Client: The target is a bacterial DUF503 domain-containing protein: MQISICKINARIYASHSLKEKRRVISSIKDKVSSKYKVSIAEVGFLDSPQLTEIGISIVSNRSKHSESVIDKVLEYIEGNFPSIEVIEIDRETIGGF

My starting minibinder is: NEEEREILEEAIEEFEKIQKKIEELEREFERLVEEGGGDGEERIEYVEREIERYRRFAELLEEIIEQQLANQ

Folding the sequences together gives this model.
């Protein structure tokens, strides 16, 4: 078993209210979870109208699969949500338990 | 929904395994410090870095789990 985790620090520059940001975040969560078997949640800046931290985790029993899925999710988000400006990505994989 | 619950349950199981690994490393750190000999300094530094790495990972994973639980 291995687990990969990713934290995306980003700004949604077209958002002018918390309601607008939460709509974008909900769309990201819904579309990502419909395509990929990952846990995804907003983990920081919950009350900010433009800033967000999105956390993603995936468990897999296949070598390097969880890292590959993270790659695909990141590509999907950047390709399908152009209003998102990614500030920083932190990711790590651990396994062998 | 059931798929989301299963994914969350797997994450919780992995979180628990990570906590046990941290406890293991903490015990190894204490043993190495108590022994104080030889090439132990390189091992101590490695174990310290691993503890910090696992703690950061566990903190983020815990936050993801907590946010998922709040939405159930």
């Amino acid at each position: 078993m291995q687990i990969s985790i990713c934290k995306i620090n980003a700004r949604i520059y077209a958002s002018h209210s918390l309601k607008e940001k939460r709509r974008v975040i909900s769309s990201i969560k819904d579309k990502v979870s419909s395509k990929y078997k990952v846990s995804i949640a907003e983990v920081g800046f919950l009350d900010s109208p433009q800033l967000t931290e999105i956390g993603i985790s995936i468990v897999s029993n296949r070598s390097k699969h969880s890292e590959s899925v993270i790659d695909k999710v990141l590509e999907y988000i950047e390709g399908n949500f152009p209003s998102i400006e990614v500030i920083e990505i932190d990711r790590e994989t651990i396994g062998g338990f | 929904n059931e798929e989301e619950r299963e994914i969350l349950e797997e994450a919780i199981e992995e979180f628990e395994k990570i906590q046990k690994k941290i406890e293991e490393l903490e015990r190894e750190f204490e043993r190495l410090v108590e022994e104080g000999g030889g090439d132990g300094e390189e091992r101590i530094e490695y174990v310290e870095r691993e503890i910090e790495r696992y703690r950061r990972f566990a903190e983020l994973l815990e936050e993801i789990i907590e946010q998922q639980l709040a939405n159930q």

Consultant: Every structure and binding change here comes from a model's prediction of the interface, not from measurement.

Client: What does K17S do in the binder's first helix?

Consultant: K17 rests against the target's F97. With serine, the model finds the mutant less likely to bind. S17 hardly reaches F97, and the binder's K21 loses that contact too. A long side chain probably covers the aromatic ring in a way serine cannot.

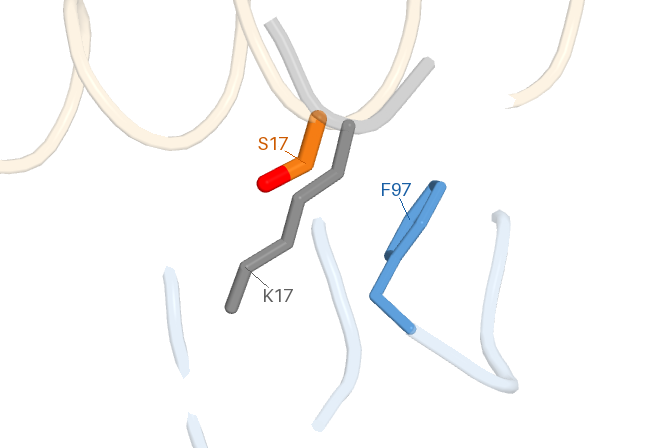
K17S beside target F97, with the old side chain gray, the new one orange and target residues blue. These views use one predicted model apiece and draw its polar contacts as dashes; the description keeps to bonds found in a majority of the models.

Client: And L60F, in the second helix?

Consultant: L60 lies against I5 and K7 on a target strand. This mutant is far less likely to bind, by the model, which cannot place it reliably. The rigid ring may not fit where leucine does, but there are no dependable contacts to check.

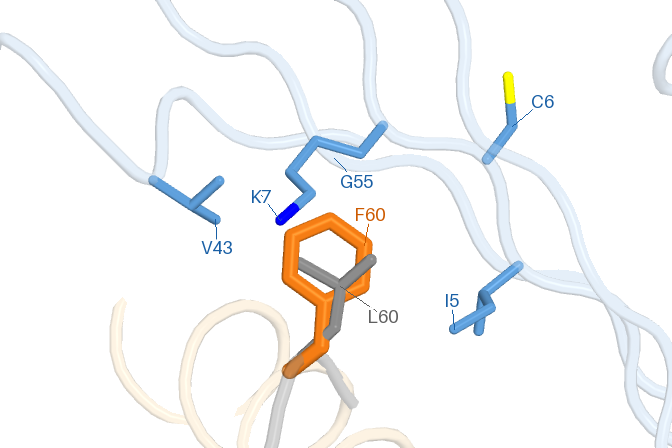
L60F with target I5, C6, K7, V43 and G55.

Client: What about F57V?

Consultant: F57 spans the target's I3, I5, E92, T93 and I94. The model rates the mutant more likely to bind, so it becomes the running best. V57 retains I5, E92 and I94, while binder I18 reaches target I3 and binder R56 forms a salt bridge with E92. A smaller hydrophobic group may let its neighbors settle against the strands.

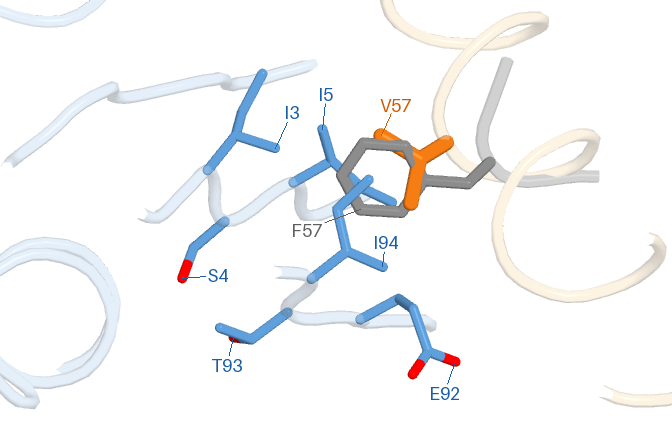
F57V with target I3, I5, E92, T93 and I94.

Client: Suppose I add K17R, Y54W, E63M and I64V.

Consultant: On the target, K17 touches F97, Y54 touches I94 and F97, E63 meets V43, and I64 covers S39, G55 and I56. Predicted binding becomes much less likely. No trustworthy arrangement emerges, so the contacts cannot tell us which mutation is responsible.

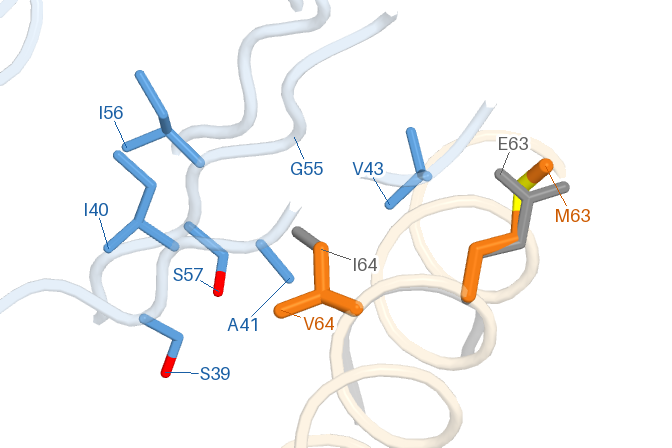
I64V and E63M with target S39, V43, G55 and I56.

Client: How about E3Q, L60F and E63K?

Consultant: E3 has a salt bridge to target K37, L60 contacts I5, K7 and V43, and E63 also meets V43. By the model, this combination is less likely to bind than the running best. Q3 still touches K37 but has no charge to pair with it. K63 keeps V43, and F60 adds C6 and G55. The lost bridge or the bulky ring could be the cost.

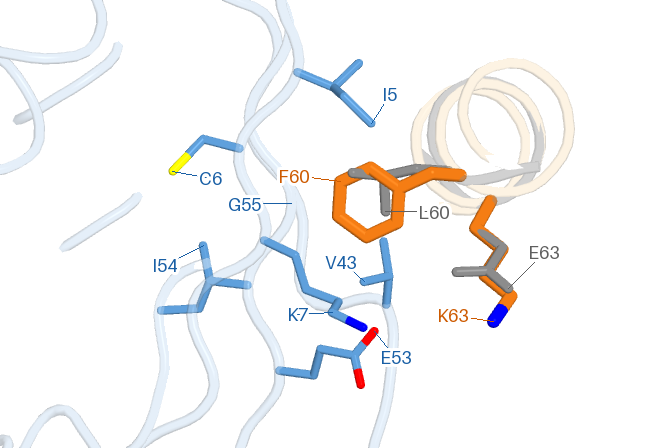
L60F and E63K with target I5, C6, K7, V43 and G55.

Client: What happens with I18V?

Consultant: I18, in the first helix, touches the target's hydrophobic I3, I94 and F97. The mutant comes out less likely to bind in the model. V18 keeps I94 and F97 but loses I3, as does binder L61, and the bridge from binder E3 to K37 disappears. Losing a methyl group may leave I3 less well covered.

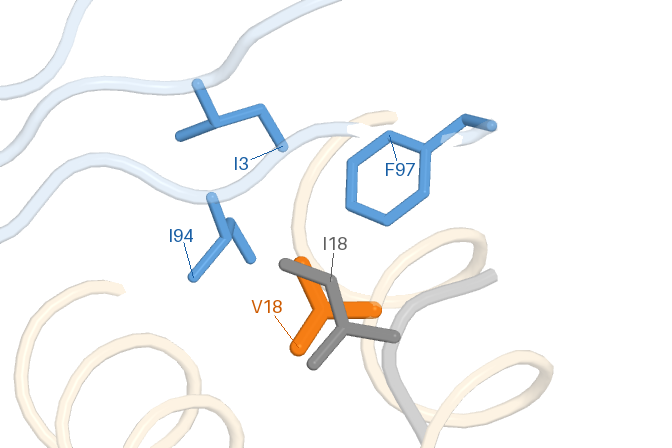
I18V with target I3, I94 and F97.

Client: And I18V together with A11T and Q68M?

Consultant: I18 has those same partners, A11 only grazes target S39, and Q68 hydrogen-bonds to the backbone of target I40. This mutant is more likely to bind, by the model, and all three mutations join the running best. T11 and M68 both lie against S39. V18 again loses I3, though binder E14 now touches it. Since I18V alone was unfavorable, the added bulk around S39 plausibly helps, but I cannot separate T11 from M68.

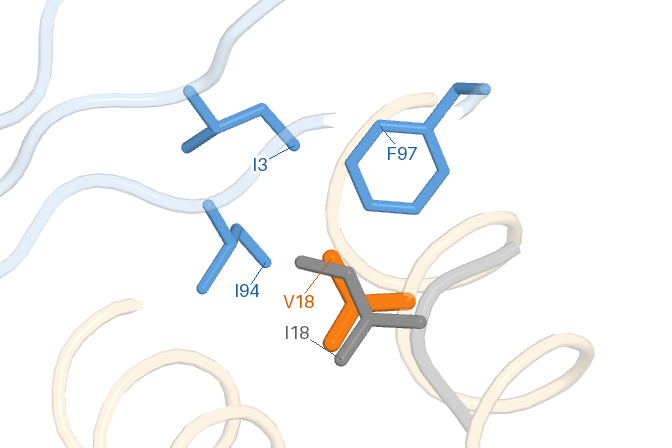
I18V with target I3, I94 and F97.

Client: How does L60F fare on this background?

Consultant: L60 now contacts target I5, K7, V43 and G55. The predicted likelihood of binding falls sharply. F60 gains C6 and I56 and loses V43, while binder I64 and M68 leave S39 and Q67 shifts from A41 to V43. The ring seems to displace the rest of the helix from its seat.

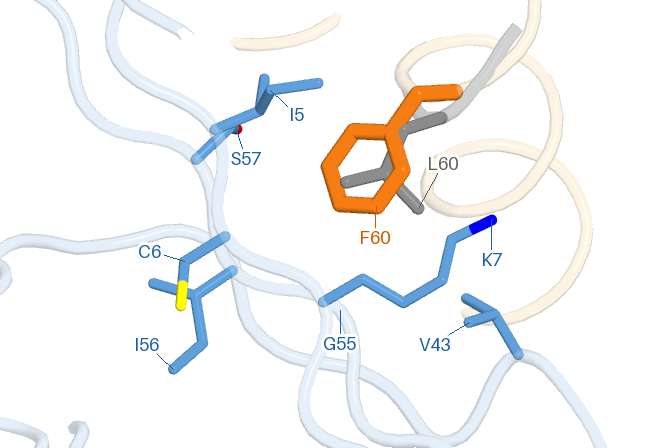
L60F with target I5, C6, K7, V43, G55 and I56.

Client: What of K17E, Y54F and I64L?

Consultant: K17 touches target M1 and F97. Y54 touches I94 and F97 and hydrogen-bonds to the G95 backbone, while I64 covers S39, G55 and I56. The model finds the mutant about as likely to bind, so the running best stays. E17 keeps both partners, suggesting that reach matters more than charge there. F54 keeps its hydrophobic contacts without the hydrogen bond, and L64 trades I56 for I40, A41 and S57.

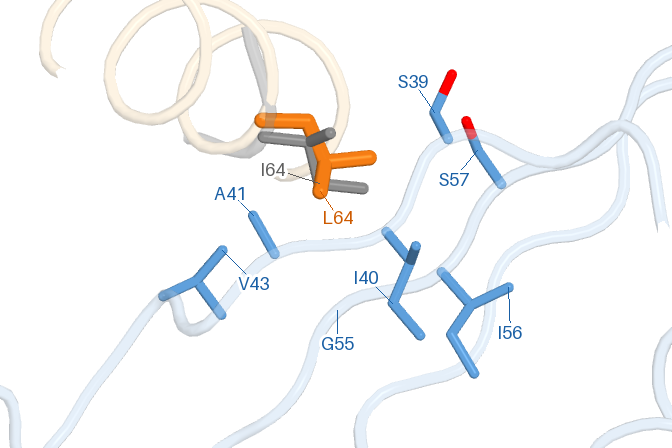
I64L with target S39, I40, A41, G55, I56 and S57.

Client: And I7V?

Consultant: I7, early in the first helix, leans on target K37 and S39. The predicted chance of binding is essentially unchanged. V7 keeps only S39, which binder M68 no longer touches. These contacts at the edge of the site appear dispensable.

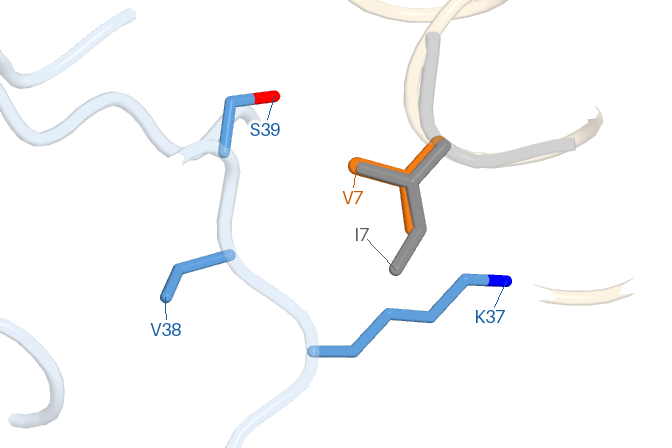
I7V with target K37, V38 and S39.

Client: Take K17R, R53S, Y54R and E63Q.

Consultant: K17 touches target M1 and F97, and E63 touches V43. R53 has a salt bridge to E92 and a hydrogen bond to the T93 backbone. Y54 meets I94, F97 and the G95 backbone. By the model, binding is neither more nor less likely. R17 keeps F97, Q63 keeps V43, S53 hydrogen-bonds to E92, and R54 retains I94 and G95. Alternative polar contacts may suffice here, though gains and losses could be cancelling.

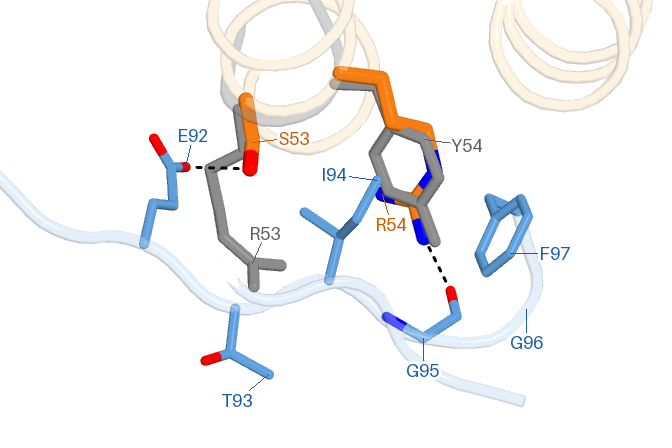
Y54R and R53S with target E92, T93, I94, G95 and F97.

Client: What about N1G?

Consultant: N1, at the binder's tip, has no lasting contact with the target. The mutant is about equally likely to bind in the model. G1 makes no steady contact either, which probably explains the indifference.

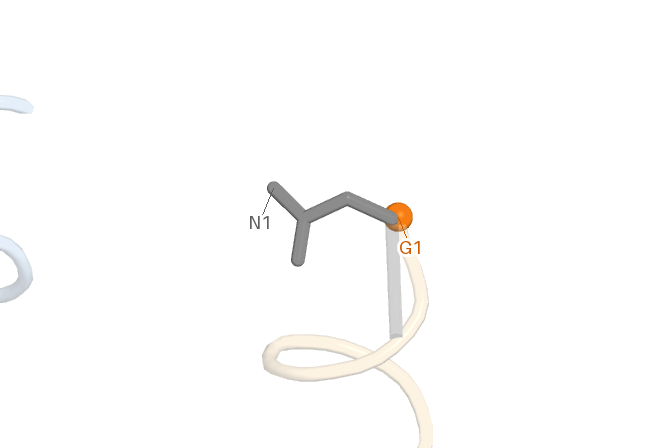
N1G, with no target residue near enough to draw.

Client: Now E3Q, E14G, Q19L and Y54H?

Consultant: E3 and Q19 have no steady target partners at this stage. E14 touches target I3, and Y54 meets I94, F97 and the G95 backbone. The model makes this mutant more likely to bind, and it takes over as the running best. Q3 hydrogen-bonds to the backbone of S33 in a target helix. G14 only brushes I3 and V59, L19 stays clear, and H54 keeps just I94. The new bond may help, as may removing an acid from beside hydrophobic I3, but no mutation can be credited alone.

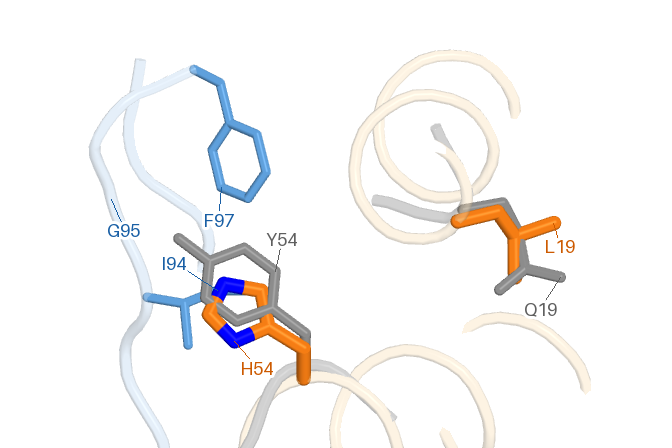
Y54H and Q19L with target I94, G95 and F97.

Client: How does L60I compare?

Consultant: L60 sits against target I5, K7, V43 and G55. The model sees no real change in the likelihood of binding, and leucine stays. I60 keeps only I5 and K7, but binder L61 reaches I3, Q67 reaches V43, and E63 forms a salt bridge with K7. An aliphatic side chain of the same size seems to fit where phenylalanine struggles.

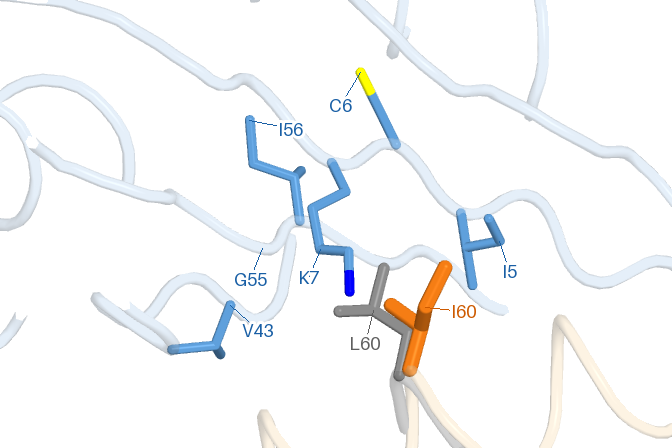
L60I with target I5, K7, V43 and G55.

Client: And H54L, E63K and I64Y?

Consultant: H54 touches target I94, E63 touches V43, and I64 covers S39, G55 and I56. This mutant is much less likely to bind, according to the model. L54 keeps I94, and K63 adds a hydrogen bond to the V43 backbone. Y64 leaves G55 and I56, touching S39, I40 and A41, while binder V18, V57 and L60 each lose a partner. Tyrosine may be too large for the spot over G55, though the other mutations could contribute.

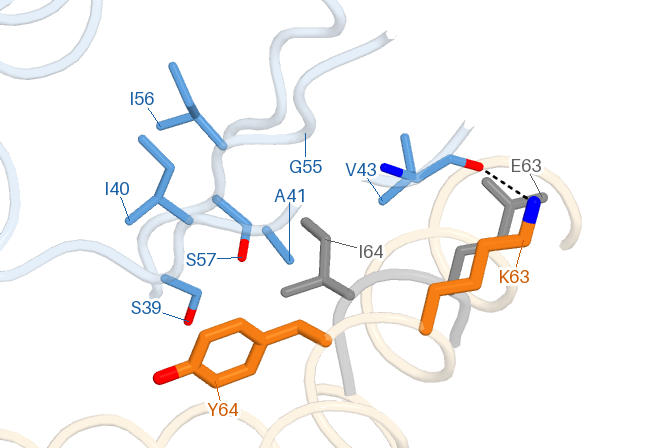
I64Y and E63K with target S39, I40, A41, V43, G55 and I56.

Client: What about I7Q, K17I, L60M and L61W?

Consultant: On the target, I7 touches K37, V38 and S39, and K17 touches M1 and F97. L60 contacts I5, K7, V43 and G55, and L61 meets I5. Binding becomes far less likely in the prediction. Q7 hydrogen-bonds to the V38 backbone, I17 keeps its partners, and M60 holds only I5 and K7. W61 spreads over I3, I5, S57 and V59, while binder V18 loses I94 and F97. Tryptophan may wedge the helices out of position, but it is not tested alone.

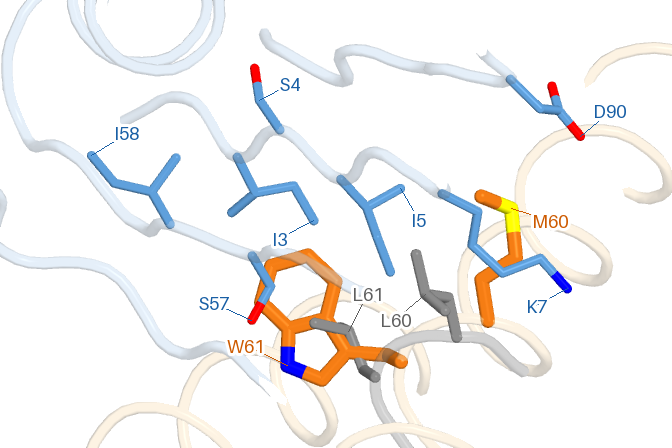
L60M and L61W with target I3, I5, K7 and S57.

Client: Consider G14N, R53K, R56A and M68A.

Consultant: G14 skims target I3 and V59, R53 and R56 both form salt bridges with E92, and M68 touches S39. The model judges the mutant less likely to bind. N14 now contacts I3 and V59, but K53 touches E92 without a bridge, A56 only grazes I5, and A68 loses S39. Leaving E92 without a charged partner is a plausible cause, as is uncovering S39.

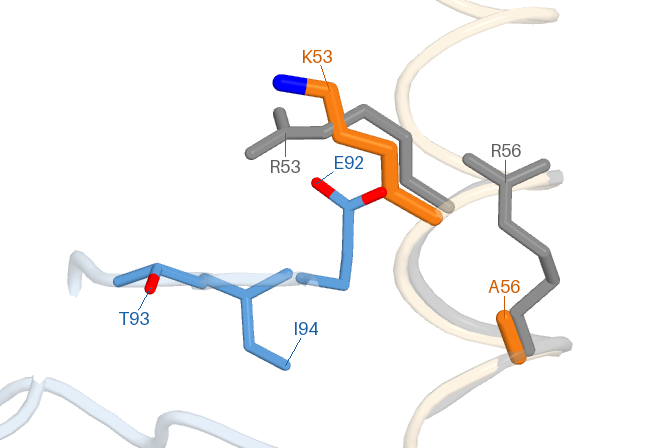
R53K and R56A with target E92, T93 and I94.

Client: And E10Q, K17R and K21R?

Consultant: E10 scarcely reaches target V59, K17 touches M1 and F97, and K21 touches F97. The mutant is about as likely to bind as the running best, by the model, so the mutations are not kept. Q10 and R17 repeat the old contacts, and R21 keeps F97 while adding hydrogen bonds to the G95 and G96 backbone. Those bonds may be too exposed to water to offer much.

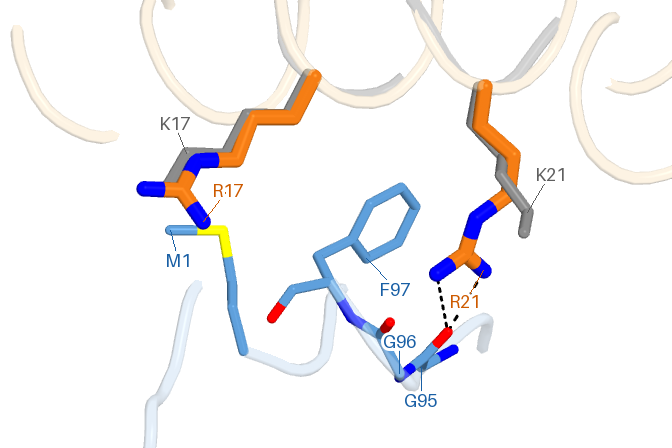
K21R and K17R with target M1, G95, G96 and F97.

Client: Which design comes out best overall?

Consultant: The one carrying E3Q, A11T, E14G, I18V, Q19L, Y54H, F57V and Q68M. The model is confident of its interface and finds it far more likely to bind than the start. Its sequence is: NEQEREILEETIEGFEKVLKKIEELEREFERLVEEGGGDGEERIEYVEREIERHRRVAELLEEIIEQMLANQ

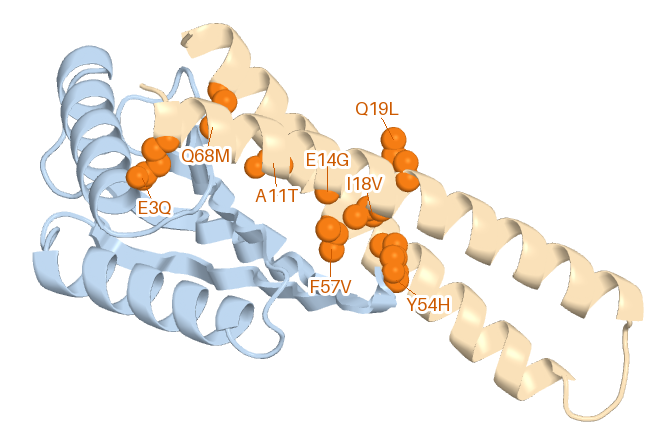
The final complex, with the target pale blue, the binder pale orange and side chains that differ from the start as orange spheres.

Client: So what does this target want from a binder?

Consultant: The predictions favor modest aliphatic side chains along the second helix, facing the target's strands. That means valine at binder position 57 against I5 and I94, leucine or isoleucine at 60 against I5 and K7, leucine at 61, and isoleucine or leucine at 64 over S39 and G55.

Around that core, they favor a long side chain at binder position 17 to cover target F97, with 18 and 21 alongside. They also support a salt bridge to E92 from R53 or R56, T11 and M68 against S39, and Q3 near S33, although that evidence comes from combined mutations. Positions 1, 7 and 54 look more tolerant.

Avoid serine at 17, valine at 18 without accompanying changes, and above all phenylalanine at 60. Large aromatics at 61 and 64 are suspect too. In these predictions, a side chain that touches more of the target is no gain if it unseats its neighbors.